Target, a bacterial flavin reductase: MEQAWQDVFDRFMYGIYLITLATAQGYNGMIASWVTQCSHEPPRVALAIRKNRLSHQQILETKTFCINVLSSEKAKTIGDFKIADWKTKFDAASYTLSPGGLPVLDDCIGYLDCLLESAIDAGDHTLFIGTIISGGLKNPDKSRTLSTLDYGGVYRGVK

Starting binder, a 68-residue minibinder: GKEEKIKKIKSMIKEISDFVIATRLAKMKVMQNDPGNTEKIALLSEQLFEGLEILAELNQLLRKVEAQ

Folding the sequences together gives this model.
């Protein structure tokens, strides 16, 4: 990518979310920032996931995912979910299960359970459209949402 | 009334949520302990999908009733 274009993208602002999954081998979680609401009726979100991520294949196979909205006070959560041994990501985590049976961190601000609606090839990422089937606030108090501003305005996903 | 309908729908959501959670756990256990049992895995997968669809429908219904 041209550096000049990357300089413009570095001015985009994103929330930072934990995407949780349930697979045959256990729970997985992945940090993602390319997340947006994309429909009111039906209620839908868009989520862009790099094709080389394990979670990419897991979403295609399991057809569900849960978006956890993270508090700015919980930036440590990013490191906890970037470890190579994905099966151990939830060993030390404090979580409950959503109505859809997916992990929701006890300290997240809120969550959205999603059914996969469609998967659109965007190049090196797939754009997943999910229809929201349940969700709600868990910690509705005045915590600010974790965002790229907590990182000086620049956060790029893992390689 | 409206409030009674909402309480009833929320109770049904709780019941279907409990079913979804239990079914996911049962499927995980079969896949970990008896991965060759493809018939049971397929049955649990079907039950899980049906439960998730019911959960979605109940939340849709709740949203419509709340908007009245």
């Amino acid at each position: 990518m041209e550096q000049a274009w990357q300089d413009v993208f570095d001015r985009f602002m994103y929330g930072i979310y934990l995407i949780t999954l349930a697979t045959a081998q256990g729970y997985n979680g992945m940090i993602a920032s390319w997340v947006t609401q994309c429909s009111h009726e039906p209620p839908r979100v868009a989520l862009a996931i790099r094709k080389n991520r394990l979670s990419h294949q897991q979403i295609l196979e399991t057809k569900t995912f849960c978006i956890n909205v993270l508090s700015s006070e919980k930036a440590k959560t990013i490191g906890d979910f970037k470890i190579a041994d994905w099966k151990t990501k939830f060993d030390a985590a404090s979580y409950t299960l959503s109505p859809g049976g997916l992990p929701v961190l006890d300290d997240c601000i809120g969550y959205l359970d999603c059914l996969l609606e469609s998967a659109i090839d965007a190049g090196d990422h797939t754009l997943f459209i999910g229809t929201i089937i349940s969700g709600g606030l868990k910690n509705p108090d005045k915590s600010r949402t974790l965002s790229t501003l907590d990182y000086g305005g620049v956060y790029r996903g893992v390689k | 009334g409206k409030e009674e309908k909402i309480k009833k729908i929320k109770s049904m959501i709780k019941e279907i949520s409990d079913f979804v959670i239990a079914t996911r756990l049962a499927k995980m256990k079969v896949m970990q302990n008896d991965p060759g049992n493809t018939e049971k895995i397929a049955l649990l997968s079907e039950q899980l999908f049906e439960g998730l669809e019911i959960l979605a429908e109940l939340n849709q219904l709740l949203r419509k009733v709340e908007a009245q």

The site comprised the target's strand residues A22, Y27, T64, L97 and I133 and nearby loops, including A24 to G26, E41 and P99 to G100. Two binder helices lay across it, the first presenting S17 through Q32 and the second L52 through R63.

All structures and effects here are computational: a prediction, not an assay, decided each verdict. Each mutant was built from and compared with the template, the best design so far.

## Mutant 1: I21L, L25K, N59R, R63Y

In the starting binder, I21 touched the target's L97, L25 grazed its Y27, N59 hydrogen-bonded to its I133 backbone, and R63 formed a salt bridge with its E41. Computed binding fell sharply, leaving no reliable pose. Tyrosine cannot keep that salt bridge, but no single substitution could be blamed.

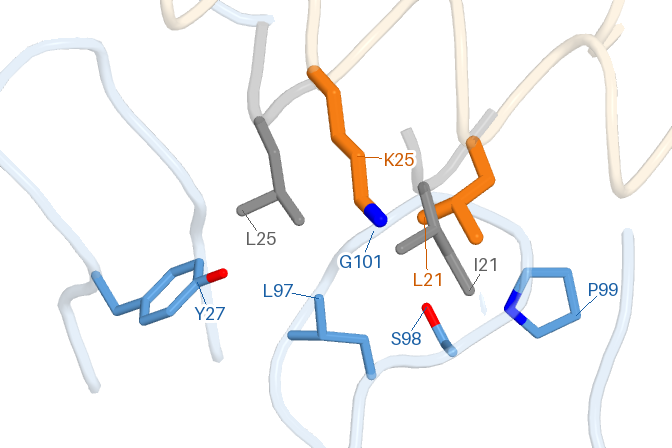
I21L and L25K near the target's Y27, L97 and P99, with old side chains gray, new ones orange and target residues blue. These views use one predicted model apiece and draw its polar contacts as dashes; the description keeps to bonds found in a majority of the models.

## Mutant 2: L55Q

L55, on the second helix, rested against the target's P99. The mutant underperformed in silico. The binder adopted a different pose, with Q55 only brushing the target's A24. A polar amide was probably a poor partner for the nonpolar proline ring.

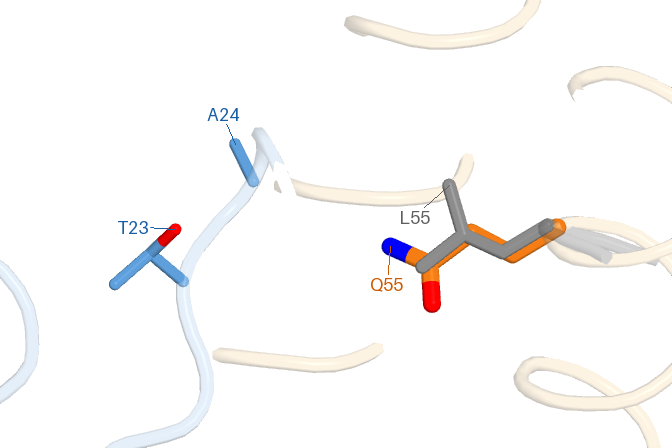
L55Q near the target's T23 and A24, with the old binder overlaid on the new pose.

## Mutant 3: R24V

R24, on the first helix, lay against the target's A22, G101 and L102 and hydrogen-bonded to its T64 and G100 backbone. The calculation strongly disfavored valine and could not place the binder with confidence. Valine presumably lacked both the reach and the hydrogen-bond donors of arginine.

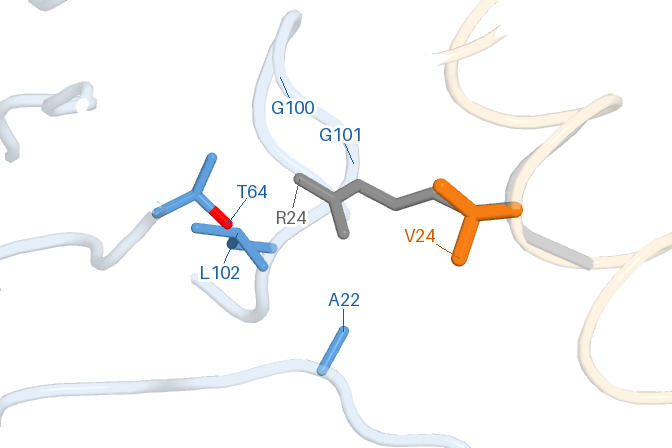
R24V overlaid on the template's pose, near the target's A22, T64 and G100.

## Mutant 4: R24S

Here a small polar residue replaced the same arginine, the partner of the target's T64 and G100. Computed binding went down. S24 merely skimmed the target's A22, although the binder's M28 gained a contact with its G26. Serine can hydrogen-bond, but seemed too short to reach arginine's partners.

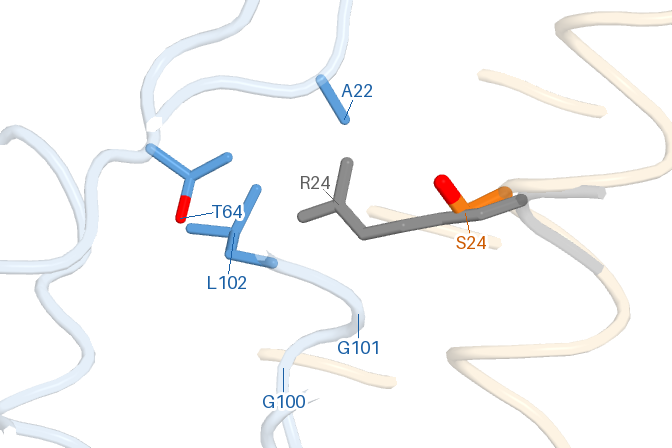
R24S near the target's A22, T64 and G100.

## Mutant 5: L55H

Histidine replaced the leucine covering the target's P99. This was predicted to diminish binding greatly, and no dependable pose emerged. As with glutamine, a more polar side chain apparently suited the proline poorly.

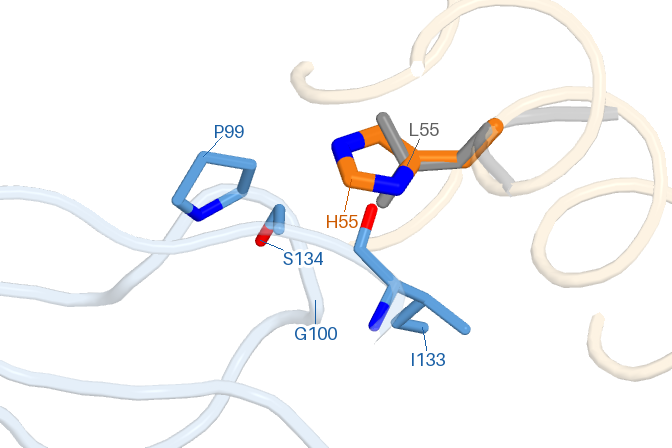
L55H overlaid on the template's pose, near the target's P99, G100 and I133.

## Mutant 6: V20P, L25A, A56G, N59M

V20 touched the target's G100, L25 grazed its Y27, and both A56 and N59 met its I133. The mutant underperformed badly in silico, with no credible placement. Proline and glycine tend to destabilize helices, a plausible cause that these combined changes could not isolate.

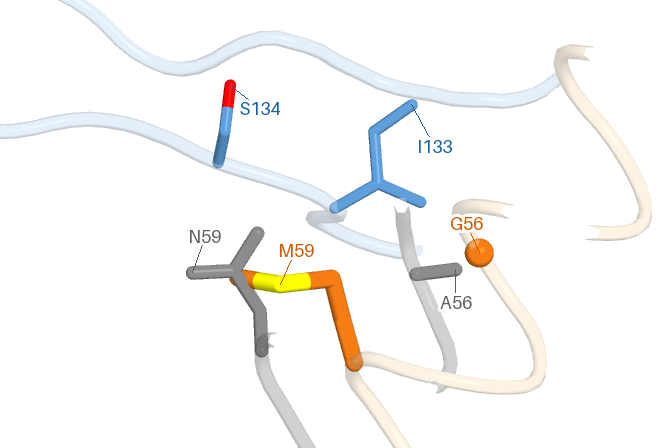
N59M and A56G near the target's I133 and S134.

## Mutant 7: L52I

L52, on the second helix, sat among the target's G100, L115 and I133. The calculation favored isoleucine, and this mutant became the template. I52 touched the target's T64 instead. The binder's K27 and M28 gained contacts with the target's A24, and M28 with its G26, while R24 lost the target's L102 and M28 its A22. Branching nearer the backbone may have let the helices seat more comfortably.

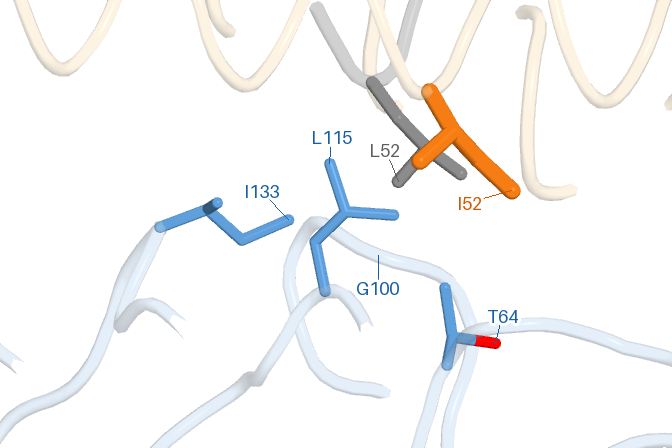
L52I near the target's T64, G100, L115 and I133.

## Mutant 8: R24S

Serine was tried again in the new template, where R24 hydrogen-bonded to the target's T64 and the backbones of A22 and G100. This time computed binding dropped steeply, and the pose became uncertain. The reseated binder apparently still depended on arginine's reach.

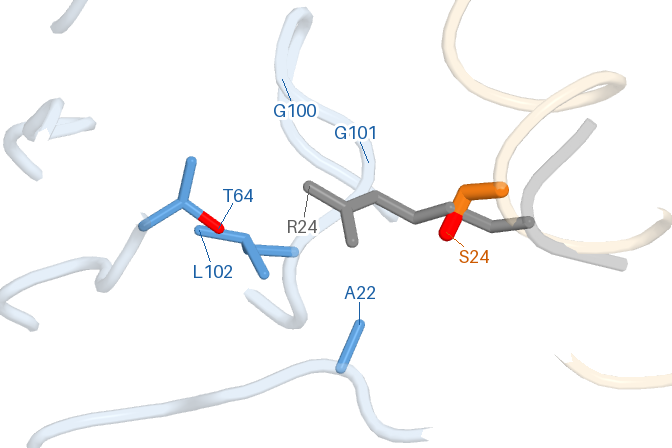
R24S in the I52 template, near the target's A22, T64 and G100.

## Mutant 9: I21E, K27E, E53F, N59L

I21 touched the target's L97 and G101, K27 its A24, and N59 its I133, while E53 had no consistent partner. The set was heavily disfavored by the calculation and gave no trustworthy pose. A charge beside the target's L97 may have been costly, as may losing N59's hydrogen bond, but neither was tested alone.

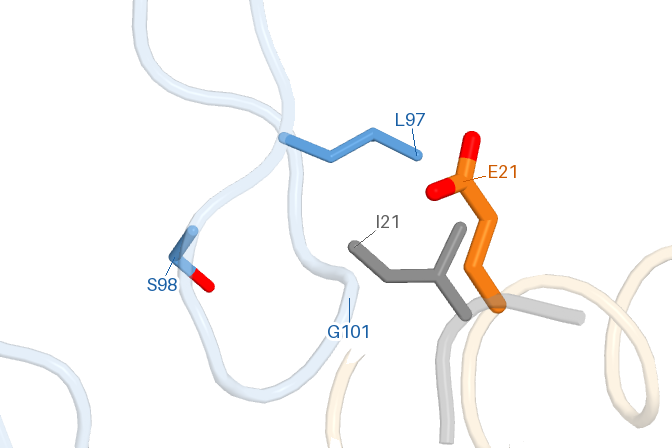
I21E near the target's L97, S98 and G101.

## Mutant 10: A56V

The small A56 lay against the target's I133. Valine was predicted to diminish binding severely. The pose shifted, and V56 held no lasting contact. R24 gained a hydrogen bond to the target's G101 backbone but lost the one to T64, while S17 lost its bond to the target's P99 and K27 left its A24. There was probably too little room for valine.

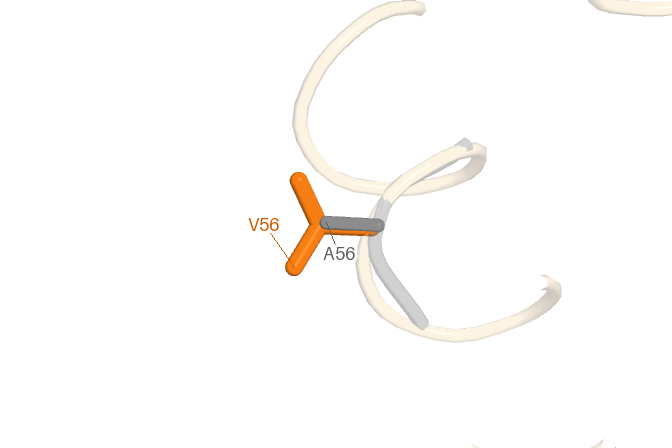
A56V, with the old binder overlaid on the new pose and no target residue near enough to draw.

## Mutant 11: M31F

M31, late in the first helix, touched the target's A24. Phenylalanine outperformed it in silico and was carried forward alongside I52. F31 kept that contact and added the target's Q25, suggesting that a broad ring covered this loop better.

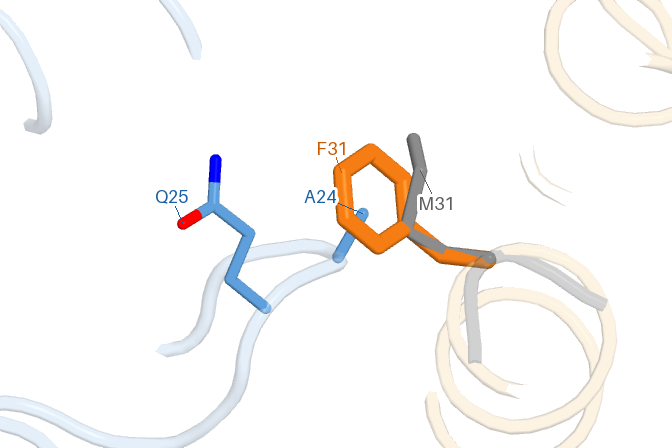
M31F near the target's A24 and Q25.

## Mutant 12: S17V, F31M, L55H, R63K

S17 hydrogen-bonded to the backbone of the target's P99, which L55 also touched. F31 covered the target's A24 and Q25, and R63 met its E41 and P43. Computed binding plunged, and no convincing pose remained. L55H had done similar harm alone and F31M undid a gain, so the effects of S17V and R63K stayed unresolved.

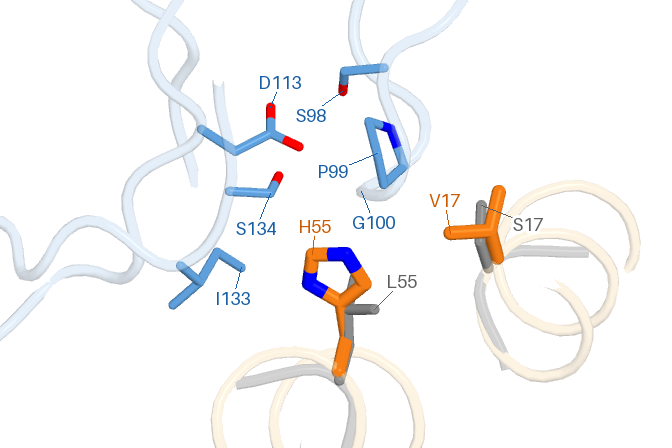
L55H and S17V overlaid on the template's pose, near the target's P99, G100 and I133.

## Mutant 13: Q60Y

Q60, on the second helix, had no regular partner on the target. Computed binding was essentially unchanged, and the template kept glutamine. Y60 only brushed the target's E41, probably too peripheral a contact to matter.

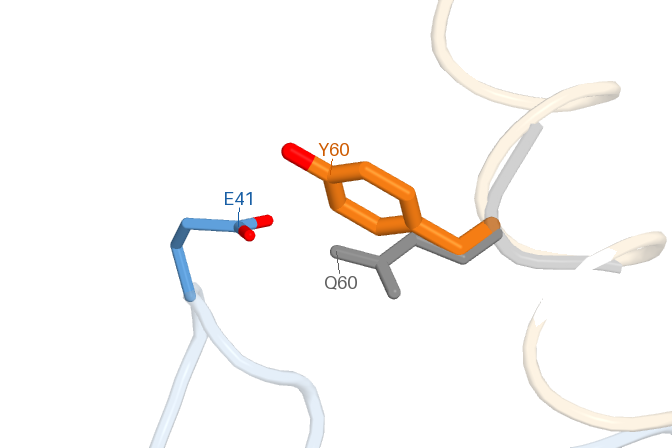
Q60Y near the target's E41.

## Mutant 14: I52F

I52 lay against the target's T64. With phenylalanine there, the mutant underperformed by a wide margin in silico and could not be placed reliably. A space that accepted leucine and isoleucine was likely too tight for an aromatic ring.

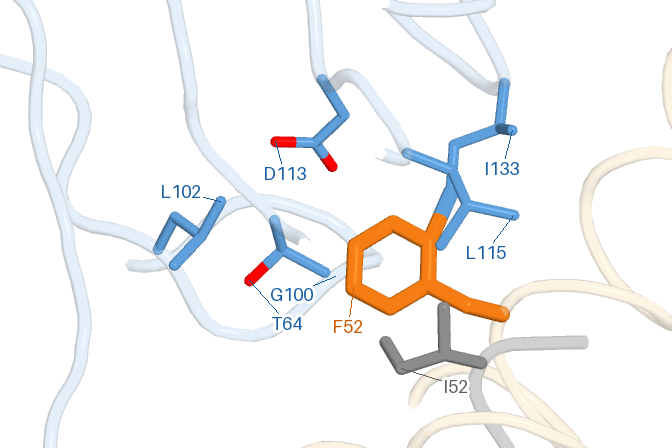
I52F near the target's T64, G100, L115 and I133.

## Mutant 15: K7A, M12Q, F49M, N59T

K7 and M12 made no persistent contact, F49 touched the target's T62 and K63, and N59 hydrogen-bonded to its I133 backbone. Together the substitutions were predicted to boost binding, and all four entered the template. A7 and Q12 stayed off the interface, M49 retained only the target's K63, and T59 preserved the hydrogen bond. I52 gained a contact with the target's L115. A slimmer residue at 49 may have let the helix settle closer, though credit could not be assigned.

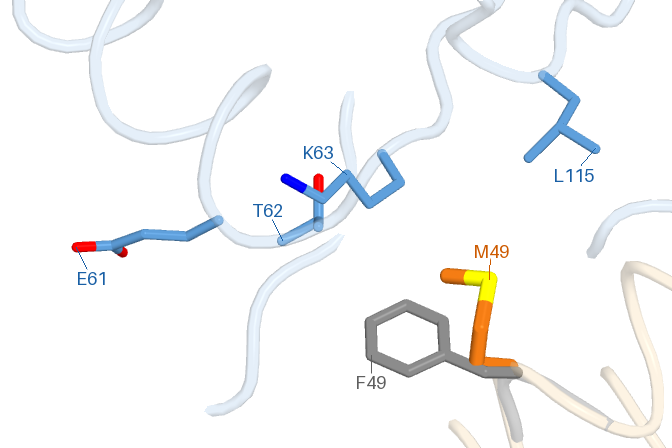
F49M near the target's T62, K63 and L115.

## Mutant 16: F31E

F31 covered the target's A24 and Q25. The calculation disfavored glutamate, so phenylalanine stayed. E31 kept only A24, which the binder's K27 and M28 no longer touched. New hydrogen bonds, from R24 to the target's G101 backbone and Q60 to its E41, did not compensate. This loop seemed to prefer nonpolar cover.

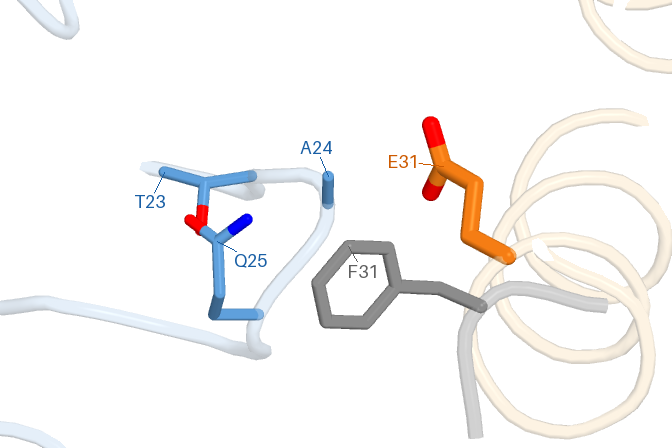
F31E near the target's T23, A24 and Q25.

## Mutant 17: V20I, I21M, R24K, M28I

V20 touched the target's G100, I21 its L97, and M28 its A24, G26 and Y27, while R24 bridged its T64 and G100. Though chemically conservative, the set was predicted to diminish binding drastically and left the pose in doubt. Lysine cannot reproduce arginine's spread of hydrogen bonds, but the other substitutions may have contributed.

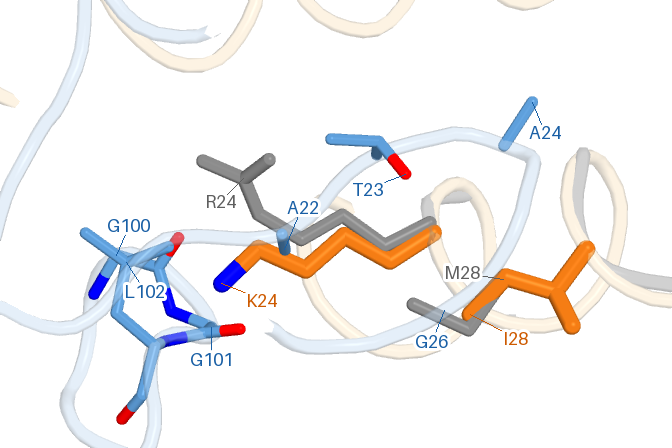
R24K and M28I overlaid on the template's pose, near the target's A22, A24, G26 and G100.

## The resulting design

Mutant 15 was the best overall, carrying K7A, M12Q, M31F, F49M, L52I and N59T. It far outperformed the starting binder in silico, with a confidently predicted interface.

Final sequence: GKEEKIAKIKSQIKEISDFVIATRLAKMKVFQNDPGNTEKIALLSEQLMEGIEILAELTQLLRKVEAQ

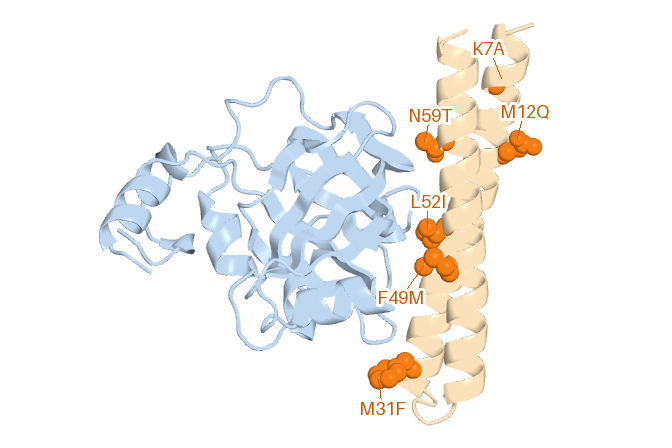
The final complex, with the target pale blue, the binder pale orange and side chains that differ from the start as orange spheres.

## What this target wants

The predictions favor arginine at binder position 24, long enough to hydrogen-bond to the target's T64 and G100 backbone. They also favor nonpolar side chains of the right size: phenylalanine at 31 over the target's A24 and Q25, isoleucine at 52 among its T64, G100 and L115, leucine at 55 on its P99, and alanine at 56 against its I133.

Other contacts were never tested singly, so their support is weaker. The binder's V20, I21, M28 and M49 supplied packing. S17 and T59 hydrogen-bonded to the backbones of the target's P99 and I133, and R63 paired with its E41.

The calculations argue against short side chains at 24, glutamate at 31, an aromatic ring at 52, polar residues at 55 and added bulk at 56.